A phenylalanine, the second of an adjacent pair, offers its ring at a site otherwise rich in leucines and dotted with charges. It belongs to our target, an RNA polymerase sigma-70 ECF-like HTH domain-containing protein from the Bacteroidota/Chlorobiota group. All structures and binding effects here are computed, not measured.

Target sequence: MTLEEALAQPSARLELLLDLDEALNRLGELDERLVQVVEYHFFAGLSQQEIADKLGVSVRTVRRDWIKAKAWLTRELRAYDPDPPNR

Starting binder, a 70-residue miniprotein with three helices: EESVEEKIAASKAEMKKIAEYIREVLEEAEGSGDEDEEEIKEFLDKAERKYLRAYAILRNILYFLSNNNQ

Modelled complex:
Amino acid sequence: MTLEEALAQPSARLELLLDLDEALNRLGELDERLVQVVEYHFFAGLSQQEIADKLGVSVRTVRRDWIKAKAWLTRELRAYDPDPPNR
Amino acid sequence: EESVEEKIAASKAEMKKIAEYIREVLEEAEGSGDEDEEEIKEFLDKAERKYLRAYAILRNILYFLSNNNQ
Repeated sequence: MTLEEALAQPSARLELLLDLDEALNRLGELDERLVQVVEYHFFAGLSQQEIADKLGVSVRTVRRDWIKAKAWLTRELRAYDPDPPNR
Repeated sequence: EESVEEKIAASKAEMKKIAEYIREVLEEAEGSGDEDEEEIKEFLDKAERKYLRAYAILRNILYFLSNNNQ
């Protein structure tokens, strides 16, 4: 099931919201800075530069945190991650 | 004018309320079997209007995860 397909189906969308909330909670328990980067960007709308300023780290550190957070969340939600298209 | 921390707290509170609401819906649907998709859709439309910020955040995060950028 693709992400777009899950968002189109009411029951799948409900499950996805629950799974995402749980994944963000677990990420925060694992590494508070990783979840802060996600929260500052998606919940508060900060740019990577603004996040770097807020956290007192370099923009390169924020980018590294993005990569880590993305990889972790992708693994946690892989049931909704589509296979790469062949064509 | 909400501070950054207040925006985050408000969004997390909305997501938690939606998650609890979803749990109730799923438990009710499991108990009654296959319910009308039309009824579930109407229910989600109400939730989206009530929790619009949290739903938009969900879509943005999931779109981020589905794209392999940066």

Each candidate is made from and compared with the reference, the best design so far, which is initially the starting binder.

What happens with V4P+K41L+L44M+L58F?

Prediction: Binding improves, and this candidate becomes the reference. The proline keeps valine's contacts with target Y40 and L46 but leaves K54. The leucine settles against target P10, the methionine trades P10 for R13, and the phenylalanine adds target D21 to L17 and L20. Fuller nonpolar coverage may explain the gain, though no change is isolated.

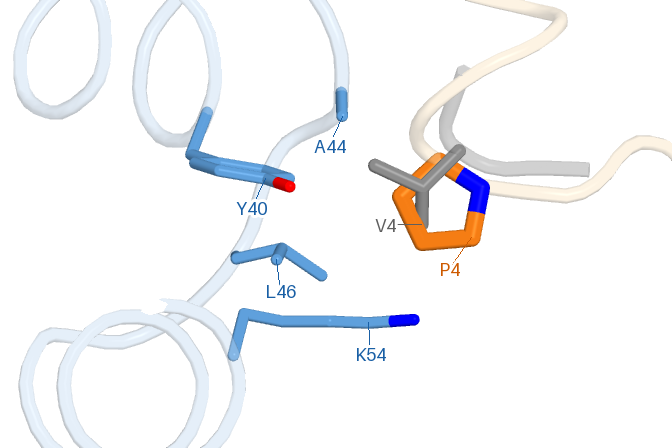
V4P beside target Y40, L46 and K54, with the old side chain gray, the new one orange and target residues blue. In every panel, a dashed line is a polar contact in that particular model; some don't hold up in repeat predictions, and the text doesn't count them.

Does K16R make a difference?

Prediction: Binding is essentially unchanged, so the reference stays. Neither lysine nor arginine holds a steady target contact in this setting.

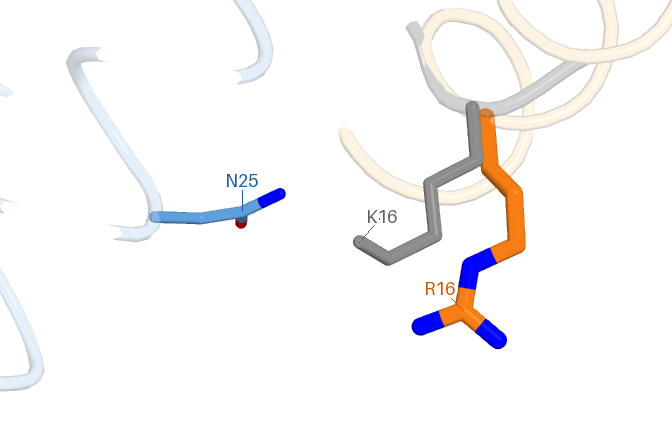
K16R with target N25.

How does I22Y+I57A fare?

Prediction: The pair is predicted to strengthen binding greatly and is carried forward. The tyrosine keeps target L14 and L17 and exchanges L18 for R13, while the alanine retains target F43 but releases F42. Binder K16 also gains a salt bridge to target D21. A broad ring at one spot and less bulk at another may seat the helices better.

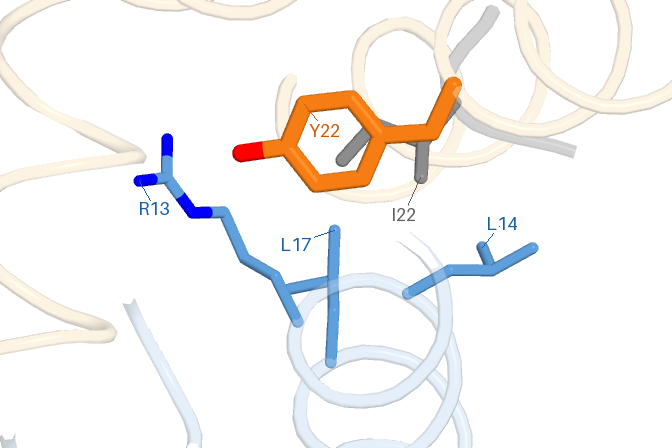
I22Y with target R13, L14 and L17, the old binder laid onto the new pose.

What follows from I8Q+A57Q?

Prediction: Binding weakens sharply, and the reference stands. Binder Q8 hydrogen-bonds to target E39 but gives up Y40 and F43, while binder Q57 bonds to the backbone of target F42. The new hydrogen bonds probably cannot repay the cost of placing polar groups on this aromatic patch.

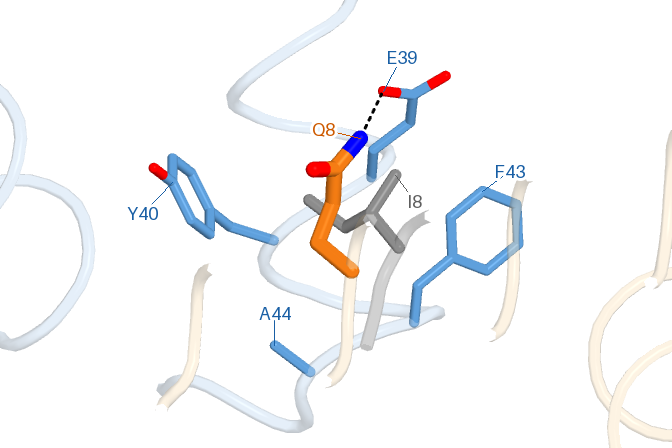
I8Q with target E39, Y40 and F43.

What does K12R do?

Prediction: It is predicted to improve binding and joins the reference. Arginine keeps lysine's contacts with target E39 and F43, adds a salt bridge to D21, touches L24, and hydrogen-bonds to N25 and the D21 backbone. Its longer reach and forked tip likely let it span both acidic residues.

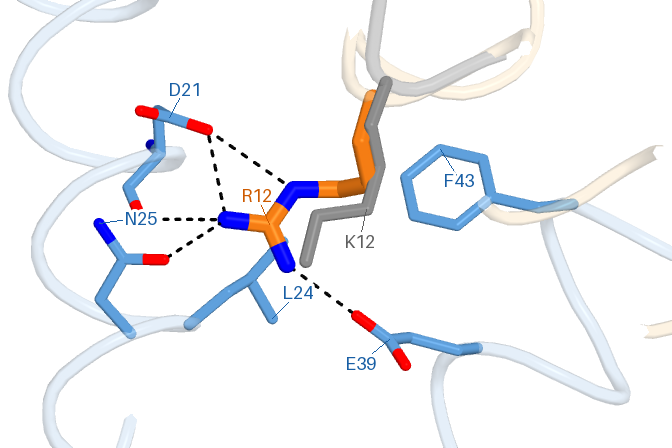
K12R with target D21, L24, N25, E39 and F43.

Where does R12M+K16R lead?

Prediction: Binding is greatly impaired, and neither change is kept. Methionine retains only target F43, losing the whole polar network. Binder R16 now engages target D21 and N25 but does not compensate. Since K16R alone is neutral in the earlier setting, R12M is the likelier cause.

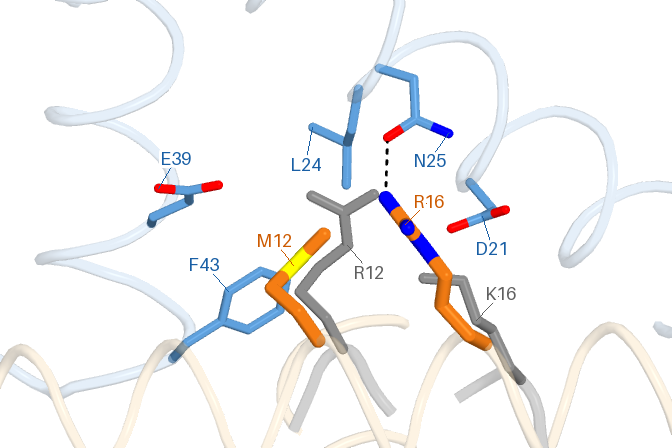
R12M+K16R with target D21, N25, E39 and F43.

What would you expect of K7R+I40G+A57M+F64I?

Prediction: The set is predicted to weaken binding greatly, leaving the reference in place. Glycine loses target P10, and isoleucine keeps target F42 but loses W66 and K70. Methionine still meets target F43, and arginine adds a hydrogen bond to the backbone of target A44. Lost packing and glycine's poor helix propensity are both plausible causes.

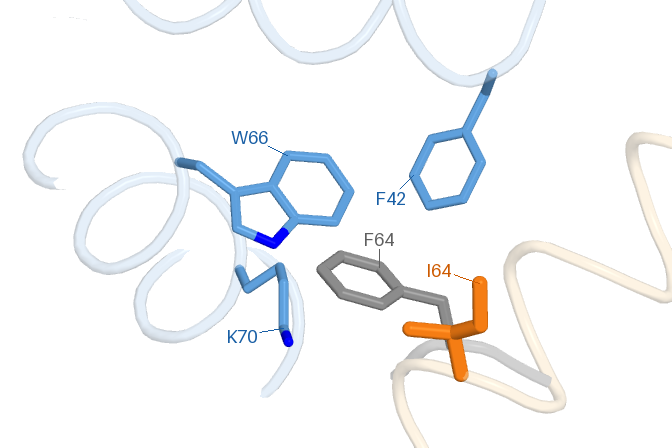
F64I with target F42, W66 and K70.

Does L62I matter?

Prediction: Binding strengthens, giving a new reference. Isoleucine keeps target L3 and L16 and adds L7, while binder Y63 and S66 pick up target L7 and E4, respectively. Branching nearer the backbone seems to suit this leucine cluster.

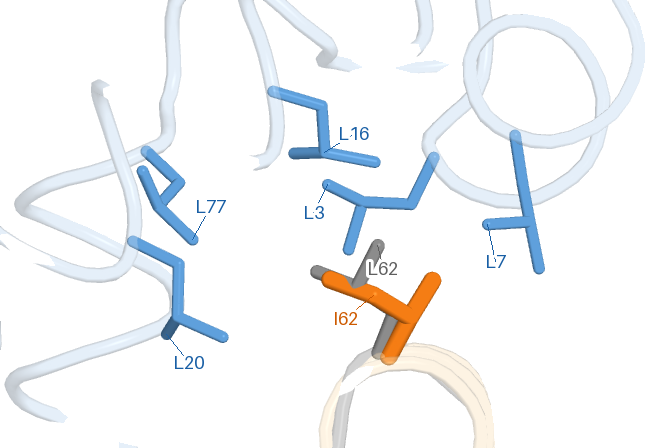
L62I with target L3, L7 and L16.

What about A13S?

Prediction: Binding stays about level, and alanine remains. Neither side chain has a lasting contact with the target.

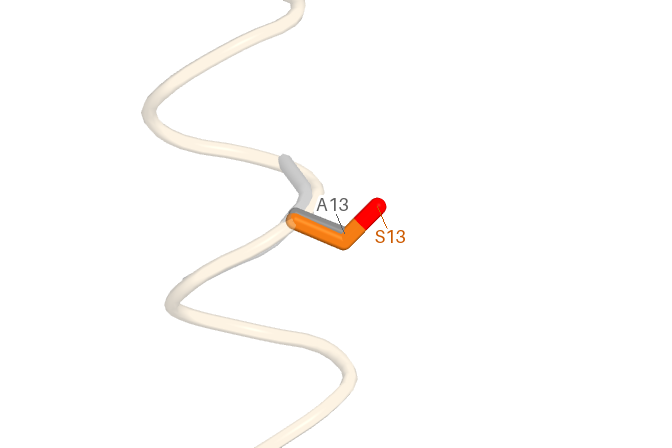
A13S, with no target residue close enough to be drawn.

How does the interface respond to I61A?

Prediction: No clear shift in binding is expected, and the reference keeps isoleucine. Alanine still touches target F42 but loses L20 and F43. The contacts do not explain why this costs so little.

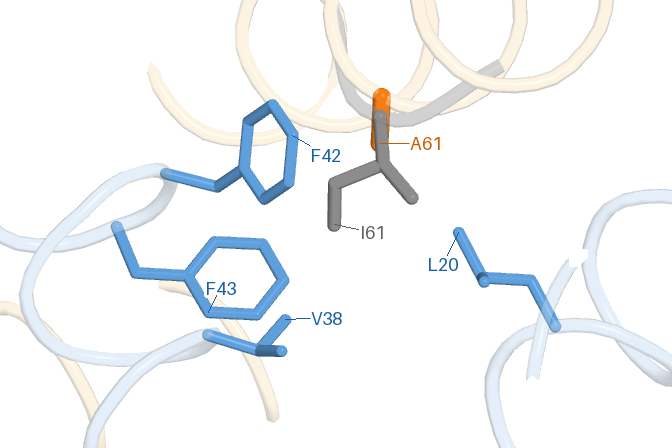
I61A with target L20, F42 and F43.

What comes of the binder changes F43K+L65V?

Prediction: Binding is much the same, so neither is adopted. The binder's own position 43 makes no steady target contact with either side chain. At 65, valine keeps target L73 and swaps packing against K70 for a backbone hydrogen bond to T74, perhaps an even trade.

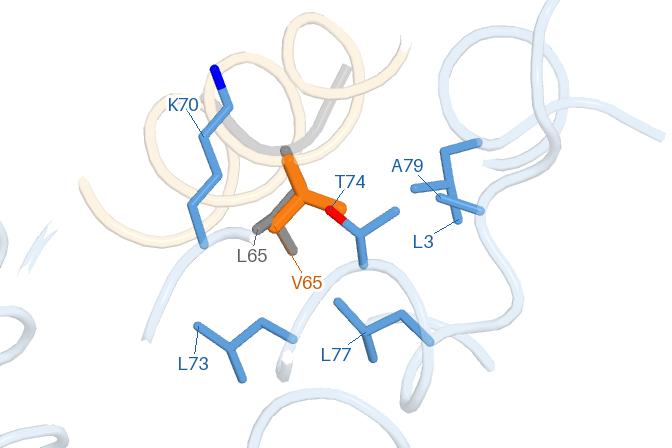
L65V with target K70, L73 and T74.

What is the effect of Y55S?

Prediction: It is predicted to impair binding severely, and tyrosine stays. The ring only grazes target L7 and R13, and serine only grazes L17, so direct contacts explain little. Elsewhere, binder M15 loses target F43, and binder I18 and A19 lose target L17. The tyrosine may brace the binder so that its first helix sits snugly.

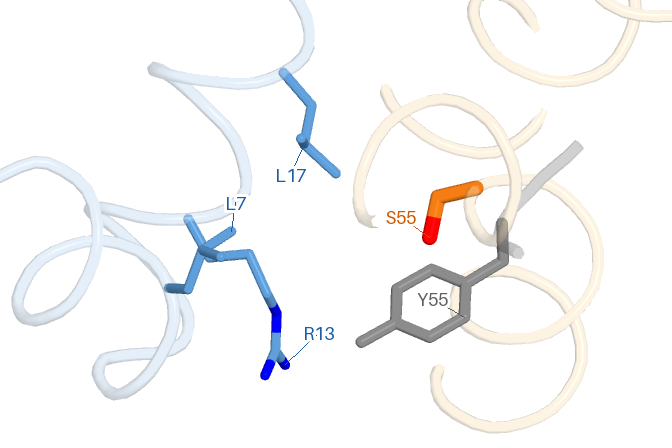
Y55S with target L7, R13 and L17.

How does K7R+E48D+I62V+N67V compare?

Prediction: Binding weakens, and the reference holds. Arginine adds target F43, aspartate preserves the salt bridge to target R13, and binder V62 still meets target L3, L7 and L16. Binder position 67, however, loses its backbone hydrogen bond to target K70. That loss, or a looser fit from the shortened side chains, could be responsible.

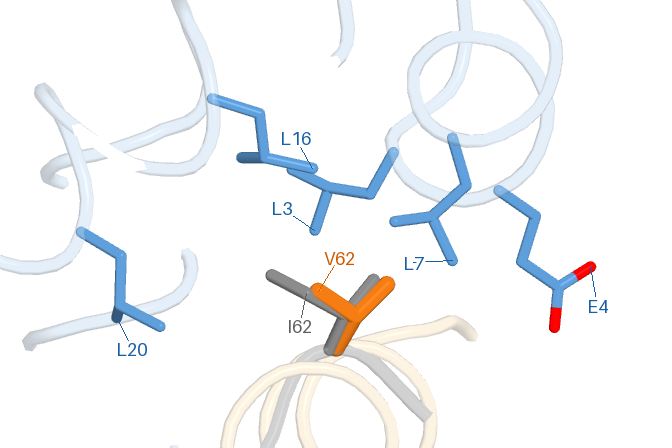
I62V with target L3, L7 and L16.

What happens with E48Q+R59A+I62Q+N69R?

Prediction: Together they are predicted to weaken binding greatly, and none is retained. Binder Q48 reduces the salt bridge with target R13 to a hydrogen bond, and binder Q62 loses target L7 and L16. Alanine drops a faint contact with target L7, while arginine merely brushes target K70. The lost charge pair and a polar group among leucines are the likely liabilities.

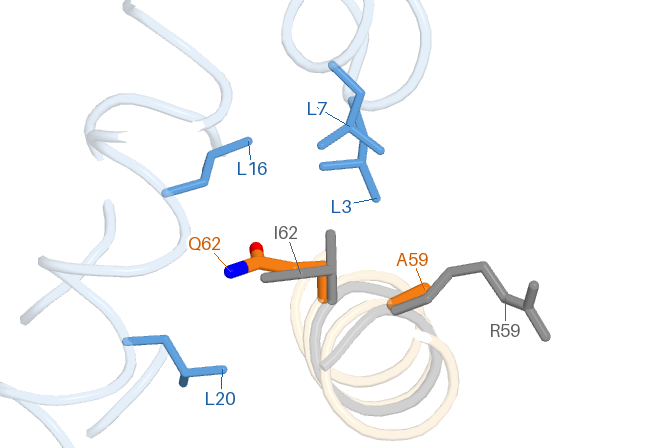
I62Q+R59A with target L3, L7 and L16.

What would R12K+F64W do?

Prediction: Binding is impaired, so the reference is unchanged. Tryptophan keeps phenylalanine's partners and adds target V38, A69 and L73, but lysine gives up target D21, L24 and N25. Because K12R alone is favorable, its reversal probably accounts for the decline; tryptophan's own effect is unresolved.

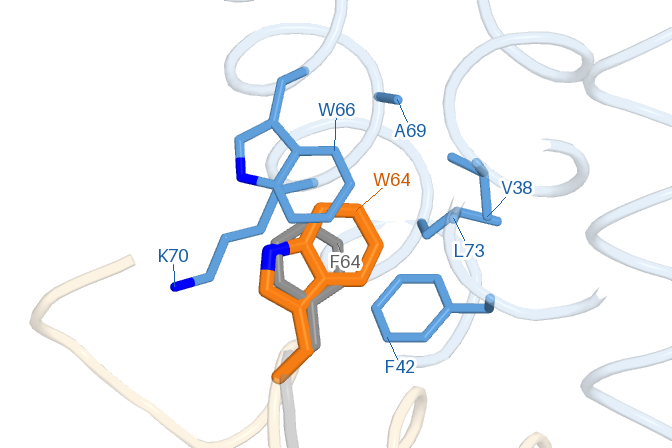
F64W with target V38, F42, W66, A69, K70 and L73.

How does P4L fare?

Prediction: This change is predicted to weaken binding, and proline is kept. Leucine holds target L46 but trades Y40 for K54. Contact with the target's tyrosine may matter more, and proline's rigidity may suit the start of the helix.

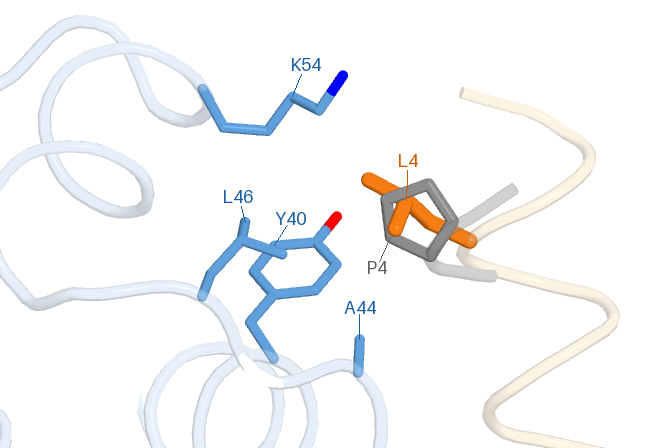
P4L with target Y40, L46 and K54.

What follows from I18W+A19I?

Prediction: Binding weakens greatly, and both changes are dropped. Tryptophan still meets only target L17, and isoleucine adds target D21. Meanwhile binder Y22 loses target R13 and L17, and binder L26 loses target P10. The added bulk may lever this end of the first helix away.

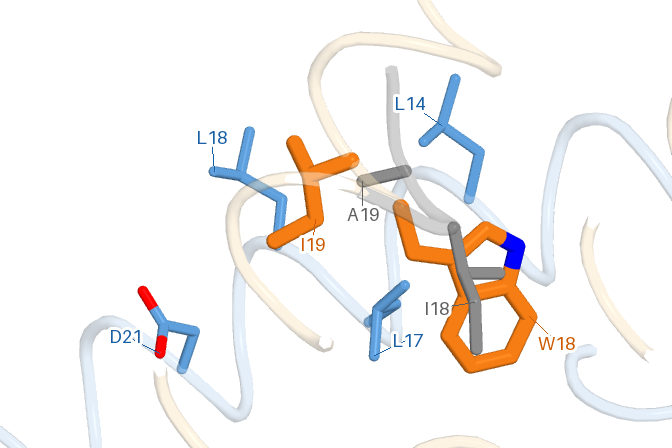
I18W+A19I with target L14, L17, L18 and D21.

The best design overall carries V4P+K12R+I22Y+K41L+L44M+I57A+L58F+L62I. It is predicted to bind far better than the starting binder, with a confidently modelled interface.

Final sequence: EESPEEKIAASRAEMKKIAEYYREVLEEAEGSGDEDEEEILEFMDKAERKYLRAYAAFRNIIYFLSNNNQ

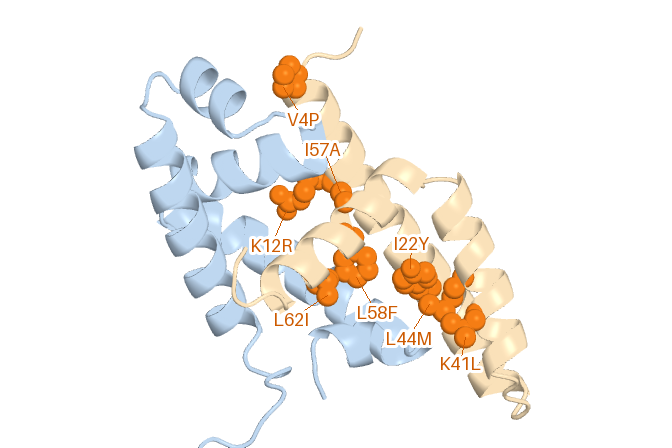
The final complex, with the target pale blue, the binder pale orange and side chains that differ from the start as orange spheres.

The predictions favor a largely nonpolar binder face with well-placed charges. The clearest preferences are arginine at binder position 12, spanning target D21 and E39; isoleucine at 62, among target L3, L7 and L16; proline over leucine at 4, against target Y40; and tyrosine over serine at 55, possibly as a brace.

Evidence from grouped changes is less certain. It favors binder I8 and a small A57 against target F43, aromatic binder Y22 and F58 around target L17, and binder F64 against target F42 and W66. It also supports nonpolar binder I40, L41 and M44 around target P10, and binder E48 opposite target R13.

Binder positions 13, 16, 43, 61 and 65 appear to have some latitude. The predictions disfavor designs that put polar side chains at binder positions 8, 57 or 62, add bulk at 18 and 19 together, or give up the arginine at 12.